# A nanobody against a Streptomyces carbohydrate-binding module

The target was a putative carbohydrate-binding module of the glycosyl hydrolase family 98 type, possibly one domain of a larger Streptomyces protein.

Target sequence: MLVEAGLERVSDGLHTEPELTRGRSYKLAVACAGKGKITLSIALKDPIRRTMECDGVPLRQRLTASAAKVRIDTEGMPGSTGMVAWRLDKADK

Starting nanobody: EVQLVESGGGLVQAGESLRLSCAASGSLSDALLLGWYRQPPGKQREGVAAILLNIYPSYAESVKGRFAISKANAKNTVYLQMNSLRPEDTAVYYCKVDWDFDDYWGQGTQVTVSS

In silico complex, binder last:
Amino acid sequence: MLVEAGLERVSDGLHTEPELTRGRSYKLAVACAGKGKITLSIALKDPIRRTMECDGVPLRQRLTASAAKVRIDTEGMPGSTGMVAWRLDKADK
Amino acid sequence: EVQLVESGGGLVQAGESLRLSCAASGSLSDALLLGWYRQPPGKQREGVAAILLNIYPSYAESVKGRFAISKANAKNTVYLQMNSLRPEDTAVYYCKVDWDFDDYWGQGTQVTVSS
């Protein structure tokens, strides 16, 4: 079930703080299309950081909410261009 | 799970056009990414065109202005219109859908462009 989705310029980045249920699992899928790389940061009790190419190959990250609100951010590396898209869904199990 | 079937490939001469179709067995409305990829002879598979969140089309530089990706929601079908074809466009073309946290690929369709 969809929590949220969006599309942003790589230069602006994804910046969101969805309201989640503490202890529940979620699925985050991110795609970046253009040039360069982005970094993905998820502000959990055990923070997640990942780097991905802007080549249209999705990044998939499962997460368990450690709090009612969780920061999710992307930042384009210098010289990166394009669009970043994401979907955050509740995990079934 | 989504099954994908490509069609529309063939042998054409340089400068001609082809339209590839990718029929999906299920809804494409929840896809993160719908895309076309190709594998030229003896080379790695490369991205050609994609639609992000059913909204934003993106193209490889080598095909920009010549190829157009689109979809027909009512038919659960993604298209690739290929104009001004060149011999270097010769490849097996694959449809891909990123849906429900997984990738689904078609079996591919051969496009051969003779000079």

The site lay mostly on β-strands, with a hydrophobic patch around Leu7, Ala29, Ala31, Met83 and Ala85, bordered by the charged Lys27, Arg60, Arg87 and Asp89. The binder initially covered the patch with Leu32 from CDR1 and Leu52, Leu53, Ile55 and Tyr56 from CDR2, while CDR3 aspartates paired with Lys27 and Arg60. Numbering runs sequentially along each chain.

Every structure and effect on binding here was computed rather than measured. Each mutant was built on, and compared with, the best design so far, called the reference.

## Ile55Arg and Asp103Glu

In this mutant, the binder's predicted hold on the target was weaker. In CDR2, Arg55 still met the target's Leu7, and in CDR3, Glu103 kept the salt bridge to Arg60. However, the binder's Phe101 lost contact with target Leu28 and Ala29. A charge beside a leucine may have been unfavorable, but the edits were not separated.

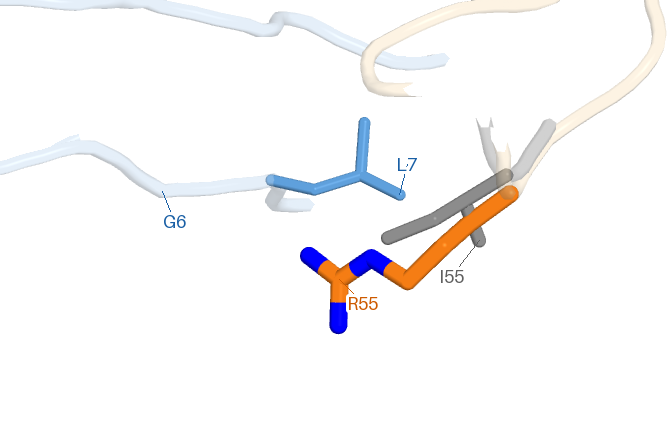
Ile55Arg near Gly6 and Leu7, with the old side chain gray, the new one orange and target residues blue. Only one of the repeated predictions is pictured each time, with dashes for its possible hydrogen bonds; the discussion ignores those that don't recur across predictions.

## Leu28Ile and Asp100Thr

With this pair, predicted binding improved, and the mutant became the reference. CDR1 position 28 made no lasting contact before or after. In CDR3, Asp100 had formed a salt bridge with the target's Lys27. Thr100 instead lay against Lys27, Ala29 and Asp89, hydrogen-bonded to Arg87 and Asp89, and made a backbone hydrogen bond to Arg60. The binder's Asp30 and Trp99 gained backbone bonds to Arg87 and Arg60, respectively, while Phe101 lost its own to Arg60.

Threonine's methyl and hydroxyl plausibly suited this mixed surface, and removing a carboxylate near Asp89 may have helped, although neither edit was tested alone.

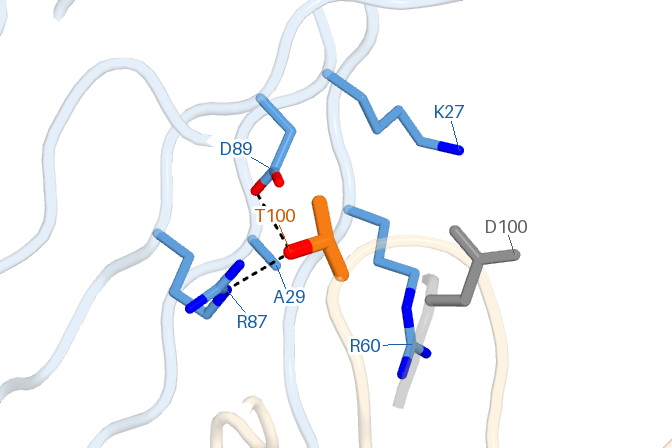
Asp100Thr among target Lys27, Ala29, Arg60, Arg87 and Asp89, with the old binder laid onto the new pose.

## Trp99Thr and Asp103Glu

This mutant looked like a better binder than the reference in the model, and both CDR3 edits were kept. Thr99 preserved the backbone hydrogen bond to the target's Arg60, which needed no indole ring. Glu103 only grazed Arg60, where aspartate had formed a salt bridge. These contacts did not explain the gain.

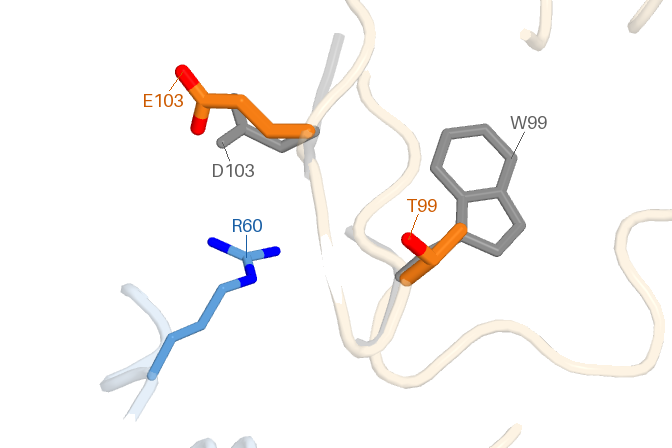
Trp99Thr and Asp103Glu beside target Arg60.

## Ser58Asn and Phe101Asp

With these edits, the modelled association seemed to deteriorate. In CDR2, Asn58 rested on the target's Ala33, which serine had only brushed. The binder's Phe101 had spanned Lys27, Asp89 and Ala91; aspartate gained a salt bridge to Lys27 but lost the other two. The ion pair may have been poor compensation for the ring.

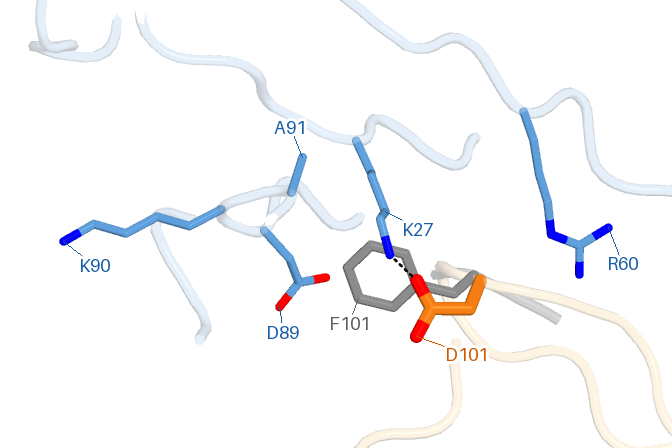
Phe101Asp near target Lys27, Arg60, Asp89, Lys90 and Ala91.

## Phe101Val and Asp102Met

Where these two CDR3 edits were made, predicted affinity slipped. Met102 retained the backbone hydrogen bond to the target's Arg60, but Val101 reached only Lys27. Valine was perhaps too short despite being hydrophobic, though losing the charge at 102 could also have mattered.

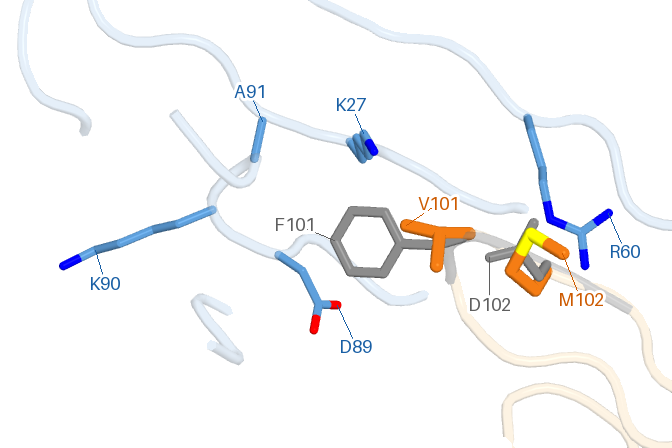
Phe101Val and Asp102Met near target Lys27, Arg60, Asp89 and Ala91.

## Leu52Arg and Asp98Leu

Here, predicted binding was sharply down, and the complex could not be modelled reliably. The binder's Leu52 had sat among target Leu7, Ala33, Met83 and Ala85, while Asp98 had touched Pro58 and paired with Arg60. Putting a charge into the hydrophobic patch or removing that salt bridge could each have been costly.

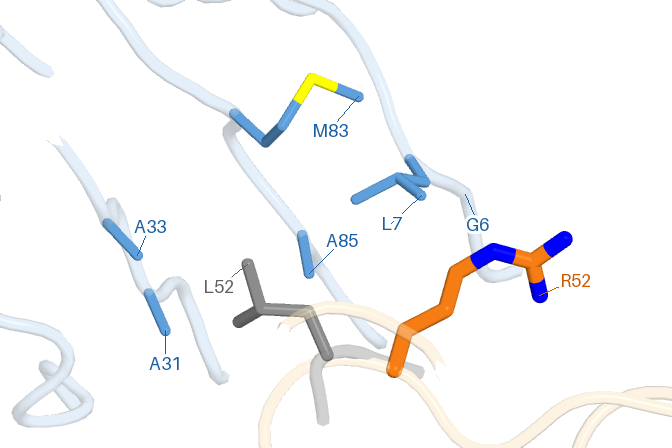
Leu52Arg near target Leu7, Ala33, Met83 and Ala85.

## Leu32Phe and Glu103Pro

In this mutant, the computed hold on the target was far weaker. Phe32 kept leucine's contacts with target Ala29, Ala31, Pro58, Ala85, Trp86 and Arg87 and added Val30. Yet the binder's Asp30 and Leu53 lost Arg87, and Leu33 lost Gly56, suggesting that the ring pushed its neighbors away. Position 103 remained marginal to the interface, although proline could have strained CDR3.

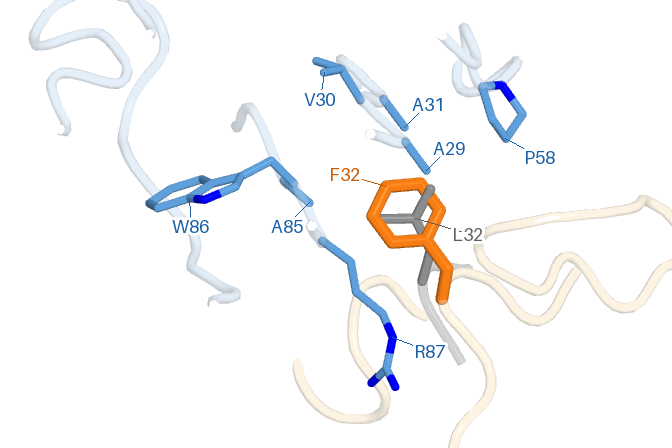
Leu32Phe against target Ala29, Ala31, Pro58, Ala85, Trp86 and Arg87.

## Ser58Asn

With Ser58Asn alone, predicted binding was essentially unaffected, and the reference stayed. The fuller contact with the target's Ala33 brought no evident benefit. This pointed to Phe101Asp as the damaging edit in the earlier pair.

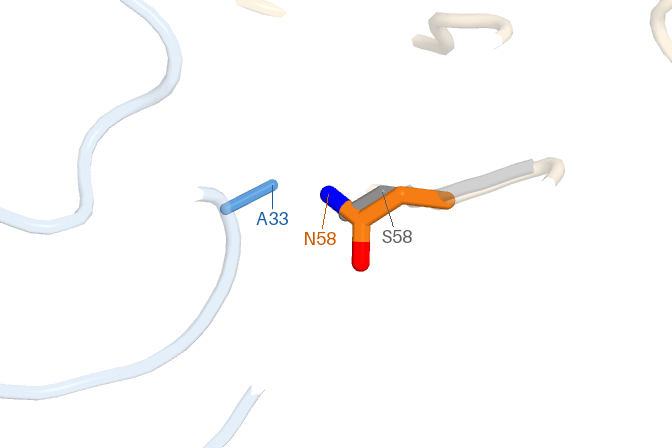
Ser58Asn beside target Ala33.

## Phe101His

The Phe101His mutant looked like a worse binder than the reference in the model. Histidine touched and hydrogen-bonded to the target's Lys27 but missed Asp89 and Ala91. As with aspartate, a polar link apparently could not replace the phenyl ring's broader coverage.

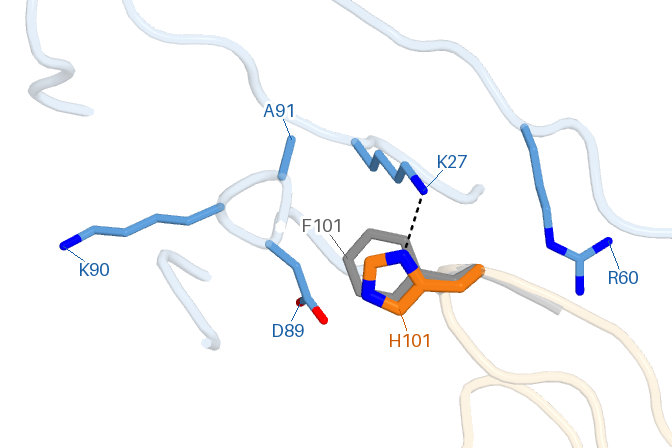
Phe101His near target Lys27, Asp89 and Ala91.

## Leu53Val and Phe101Pro

With these edits, the predicted association deteriorated badly, leaving no trustworthy binding arrangement. The binder's Leu53 had reached target Ala5, Gly6, Leu7, Ala85 and Arg87. Valine shortened that side chain, while proline removed the CDR3 ring and constrained the backbone, so two parts of the interface were probably compromised together.

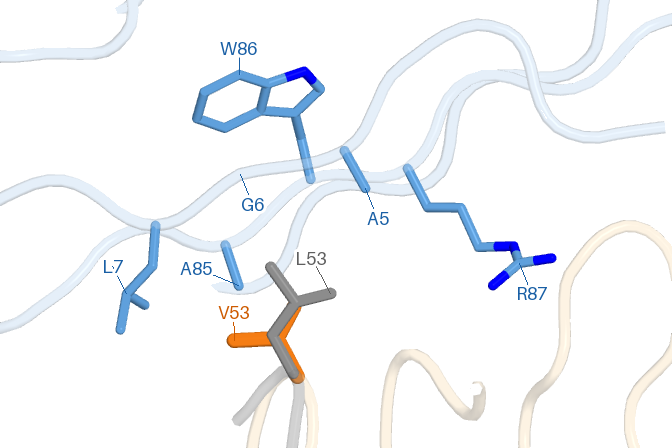
Leu53Val near target Ala5, Gly6, Leu7, Ala85 and Arg87.

## Leu53Phe

Where Leu53Phe was made, computed affinity fell. The ring kept most of leucine's partners but lost the target's Arg87. Nearby, the binder's Tyr56 lost Leu7 and Leu52 picked up Val84. The extra bulk seemed to reseat CDR2 less favorably.

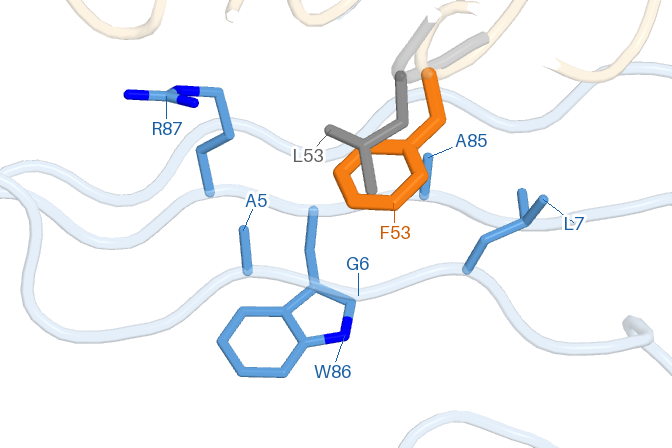
Leu53Phe near target Ala5, Gly6, Leu7, Ala85 and Arg87.

## Leu32Asn and Tyr56Asn

Predicted binding was far down for this pair, and the binder could not be placed with confidence. Leu32 had filled the middle of the site, and Tyr56 had covered the target's Leu7 and Met83. Small polar amides were presumably poor partners for those surfaces, though each edit's share was unknown.

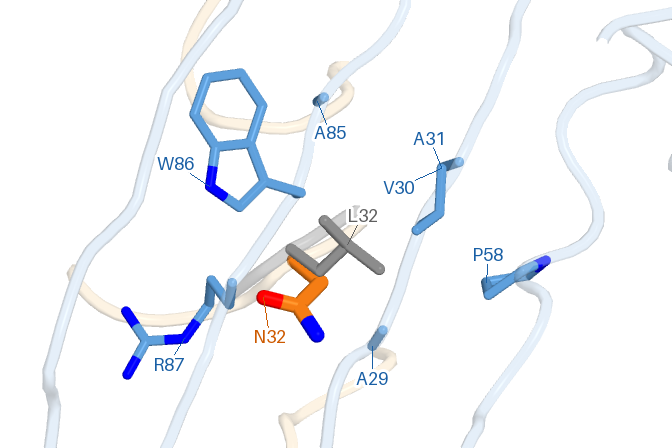
Leu32Asn near target Ala29, Ala31, Pro58 and Ala85, with the mutant laid onto the earlier design's pose.

## Asp102Asn

In the Asp102Asn mutant, the predicted hold was about the same, and the edit was not kept. The backbone hydrogen bond to the target's Arg60 survived, so the charge appeared dispensable. That made Phe101Val the likelier cause of the earlier loss with Asp102Met, although methionine was never tested alone.

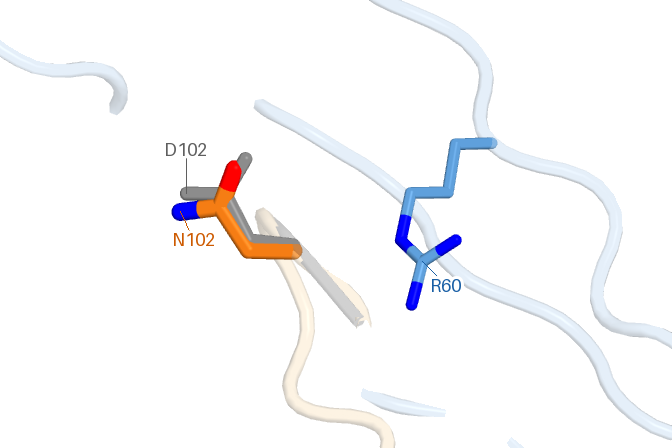
Asp102Asn beside target Arg60.

## Ala31Val and Ser58Arg

Modelled binding was little affected by this pair, and the reference stood. The binder's Val31, like alanine, only skimmed Arg87, while Arg58 leaned on Ala33. Its Leu33 traded target Gly56 for Ala31 and Pro58. Both edited positions seemed peripheral enough to accept larger side chains.

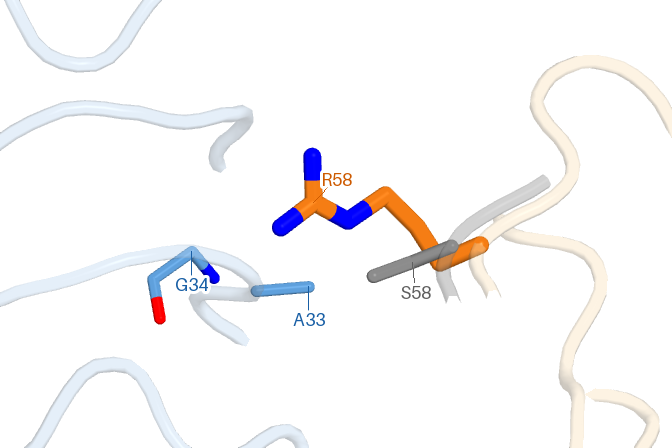
Ser58Arg beside target Ala33 and Gly34.

## Phe101Trp and Glu103Phe

This mutant was predicted to be a worse binder than the reference. Trp101 kept the target's Lys27, Asp89 and Ala91 and added Lys90, while Phe103 hardly reached Arg60. The contacts did not account for the loss, which could have come from an oversized indole or from replacing the acid near Arg60.

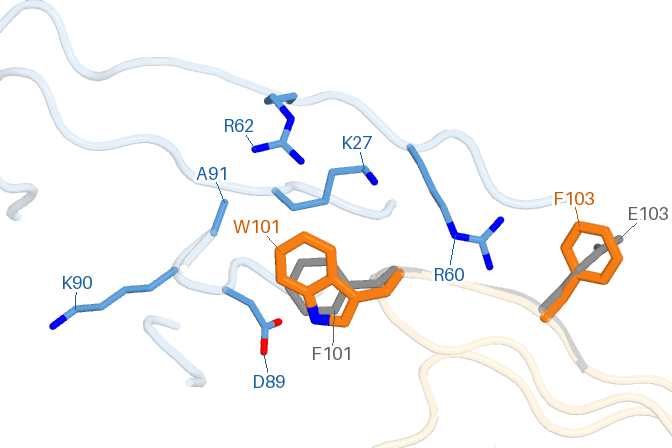
Phe101Trp and Glu103Phe near target Lys27, Arg60, Asp89, Lys90 and Ala91.

## Leu32Met and Leu53Phe

With these edits, the computed association deteriorated greatly. Met32 touched only the target's Ala29, Val30 and Ala31, Phe53 only Ala5, and the binder's Tyr56 again lost Leu7. The loss exceeded that of Leu53Phe alone, suggesting that, at least in this pairing, flexible methionine could not fill the space as branched leucine had.

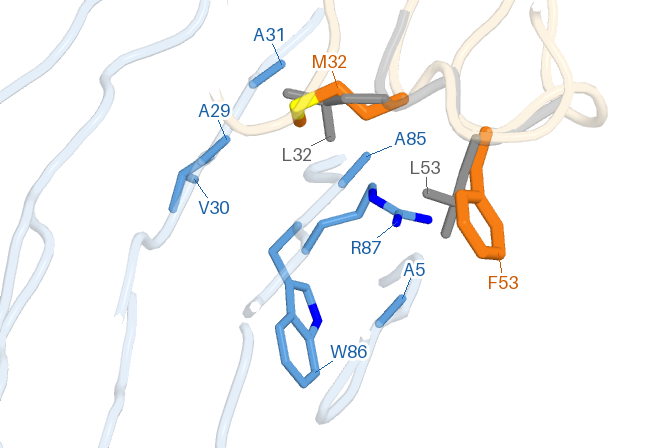
Leu32Met and Leu53Phe near target Ala5, Ala29, Val30, Ala31 and Ala85.

## Leu33Val

Where Leu33Val was made, predicted affinity climbed, and the edit was kept. In CDR1, leucine had rested on the target's Gly56, whereas valine only brushed Ala31, Gly56 and Pro58. The smaller side chain may have let neighboring Leu32 settle better, but the contacts alone did not explain the gain.

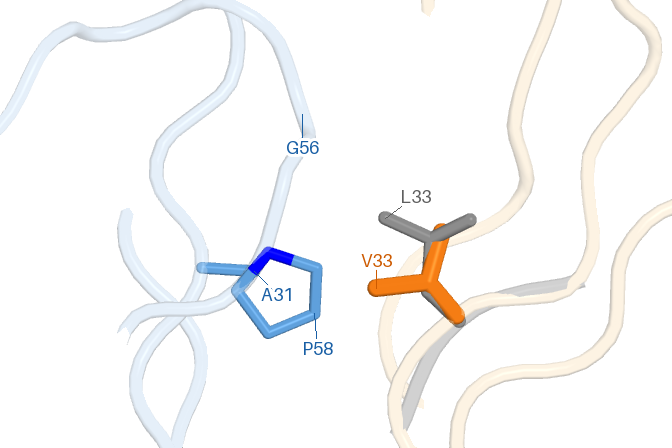
Leu33Val near target Ala31, Gly56 and Pro58.

## The resulting design

The best design carried Leu28Ile, Leu33Val, Trp99Thr, Asp100Thr and Asp103Glu. It was predicted to bind far better than the starting nanobody, with a confidently modelled interface.

Final sequence: EVQLVESGGGLVQAGESLRLSCAASGSISDALVLGWYRQPPGKQREGVAAILLNIYPSYAESVKGRFAISKANAKNTVYLQMNSLRPEDTAVYYCKVDTTFDEYWGQGTQVTVSS

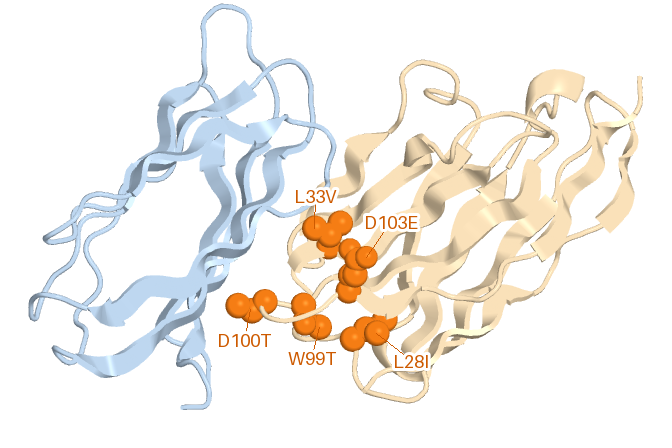
The final complex, with the target pale blue, the binder pale orange and side chains that differ from the start as orange spheres.

## What this target wants

The predictions favored a closely fitted hydrophobic center: binder Leu32 over target Ala29, Ala31, Pro58 and Ala85, with valine beside it at 33, and Leu52, Leu53, Ile55 and Tyr56 around the target's Leu7 and Met83. Phenylalanine at 53 was disfavored, as was every mutant that replaced Leu32 or put a polar or charged residue into this cluster, although those all carried a second edit.

In CDR3, the favored arrangement paired Asp98 with the target's Arg60, placed a small hydrogen-bonding threonine at 100 against Arg87 and Asp89, and laid Phe101 across Lys27, Asp89 and Ala91. Trading that ring for a polar link to Lys27 was a move to avoid. Binder positions 99 and 102 held Arg60 through their backbones and, like 31 and 58, left more freedom in the choice of side chain.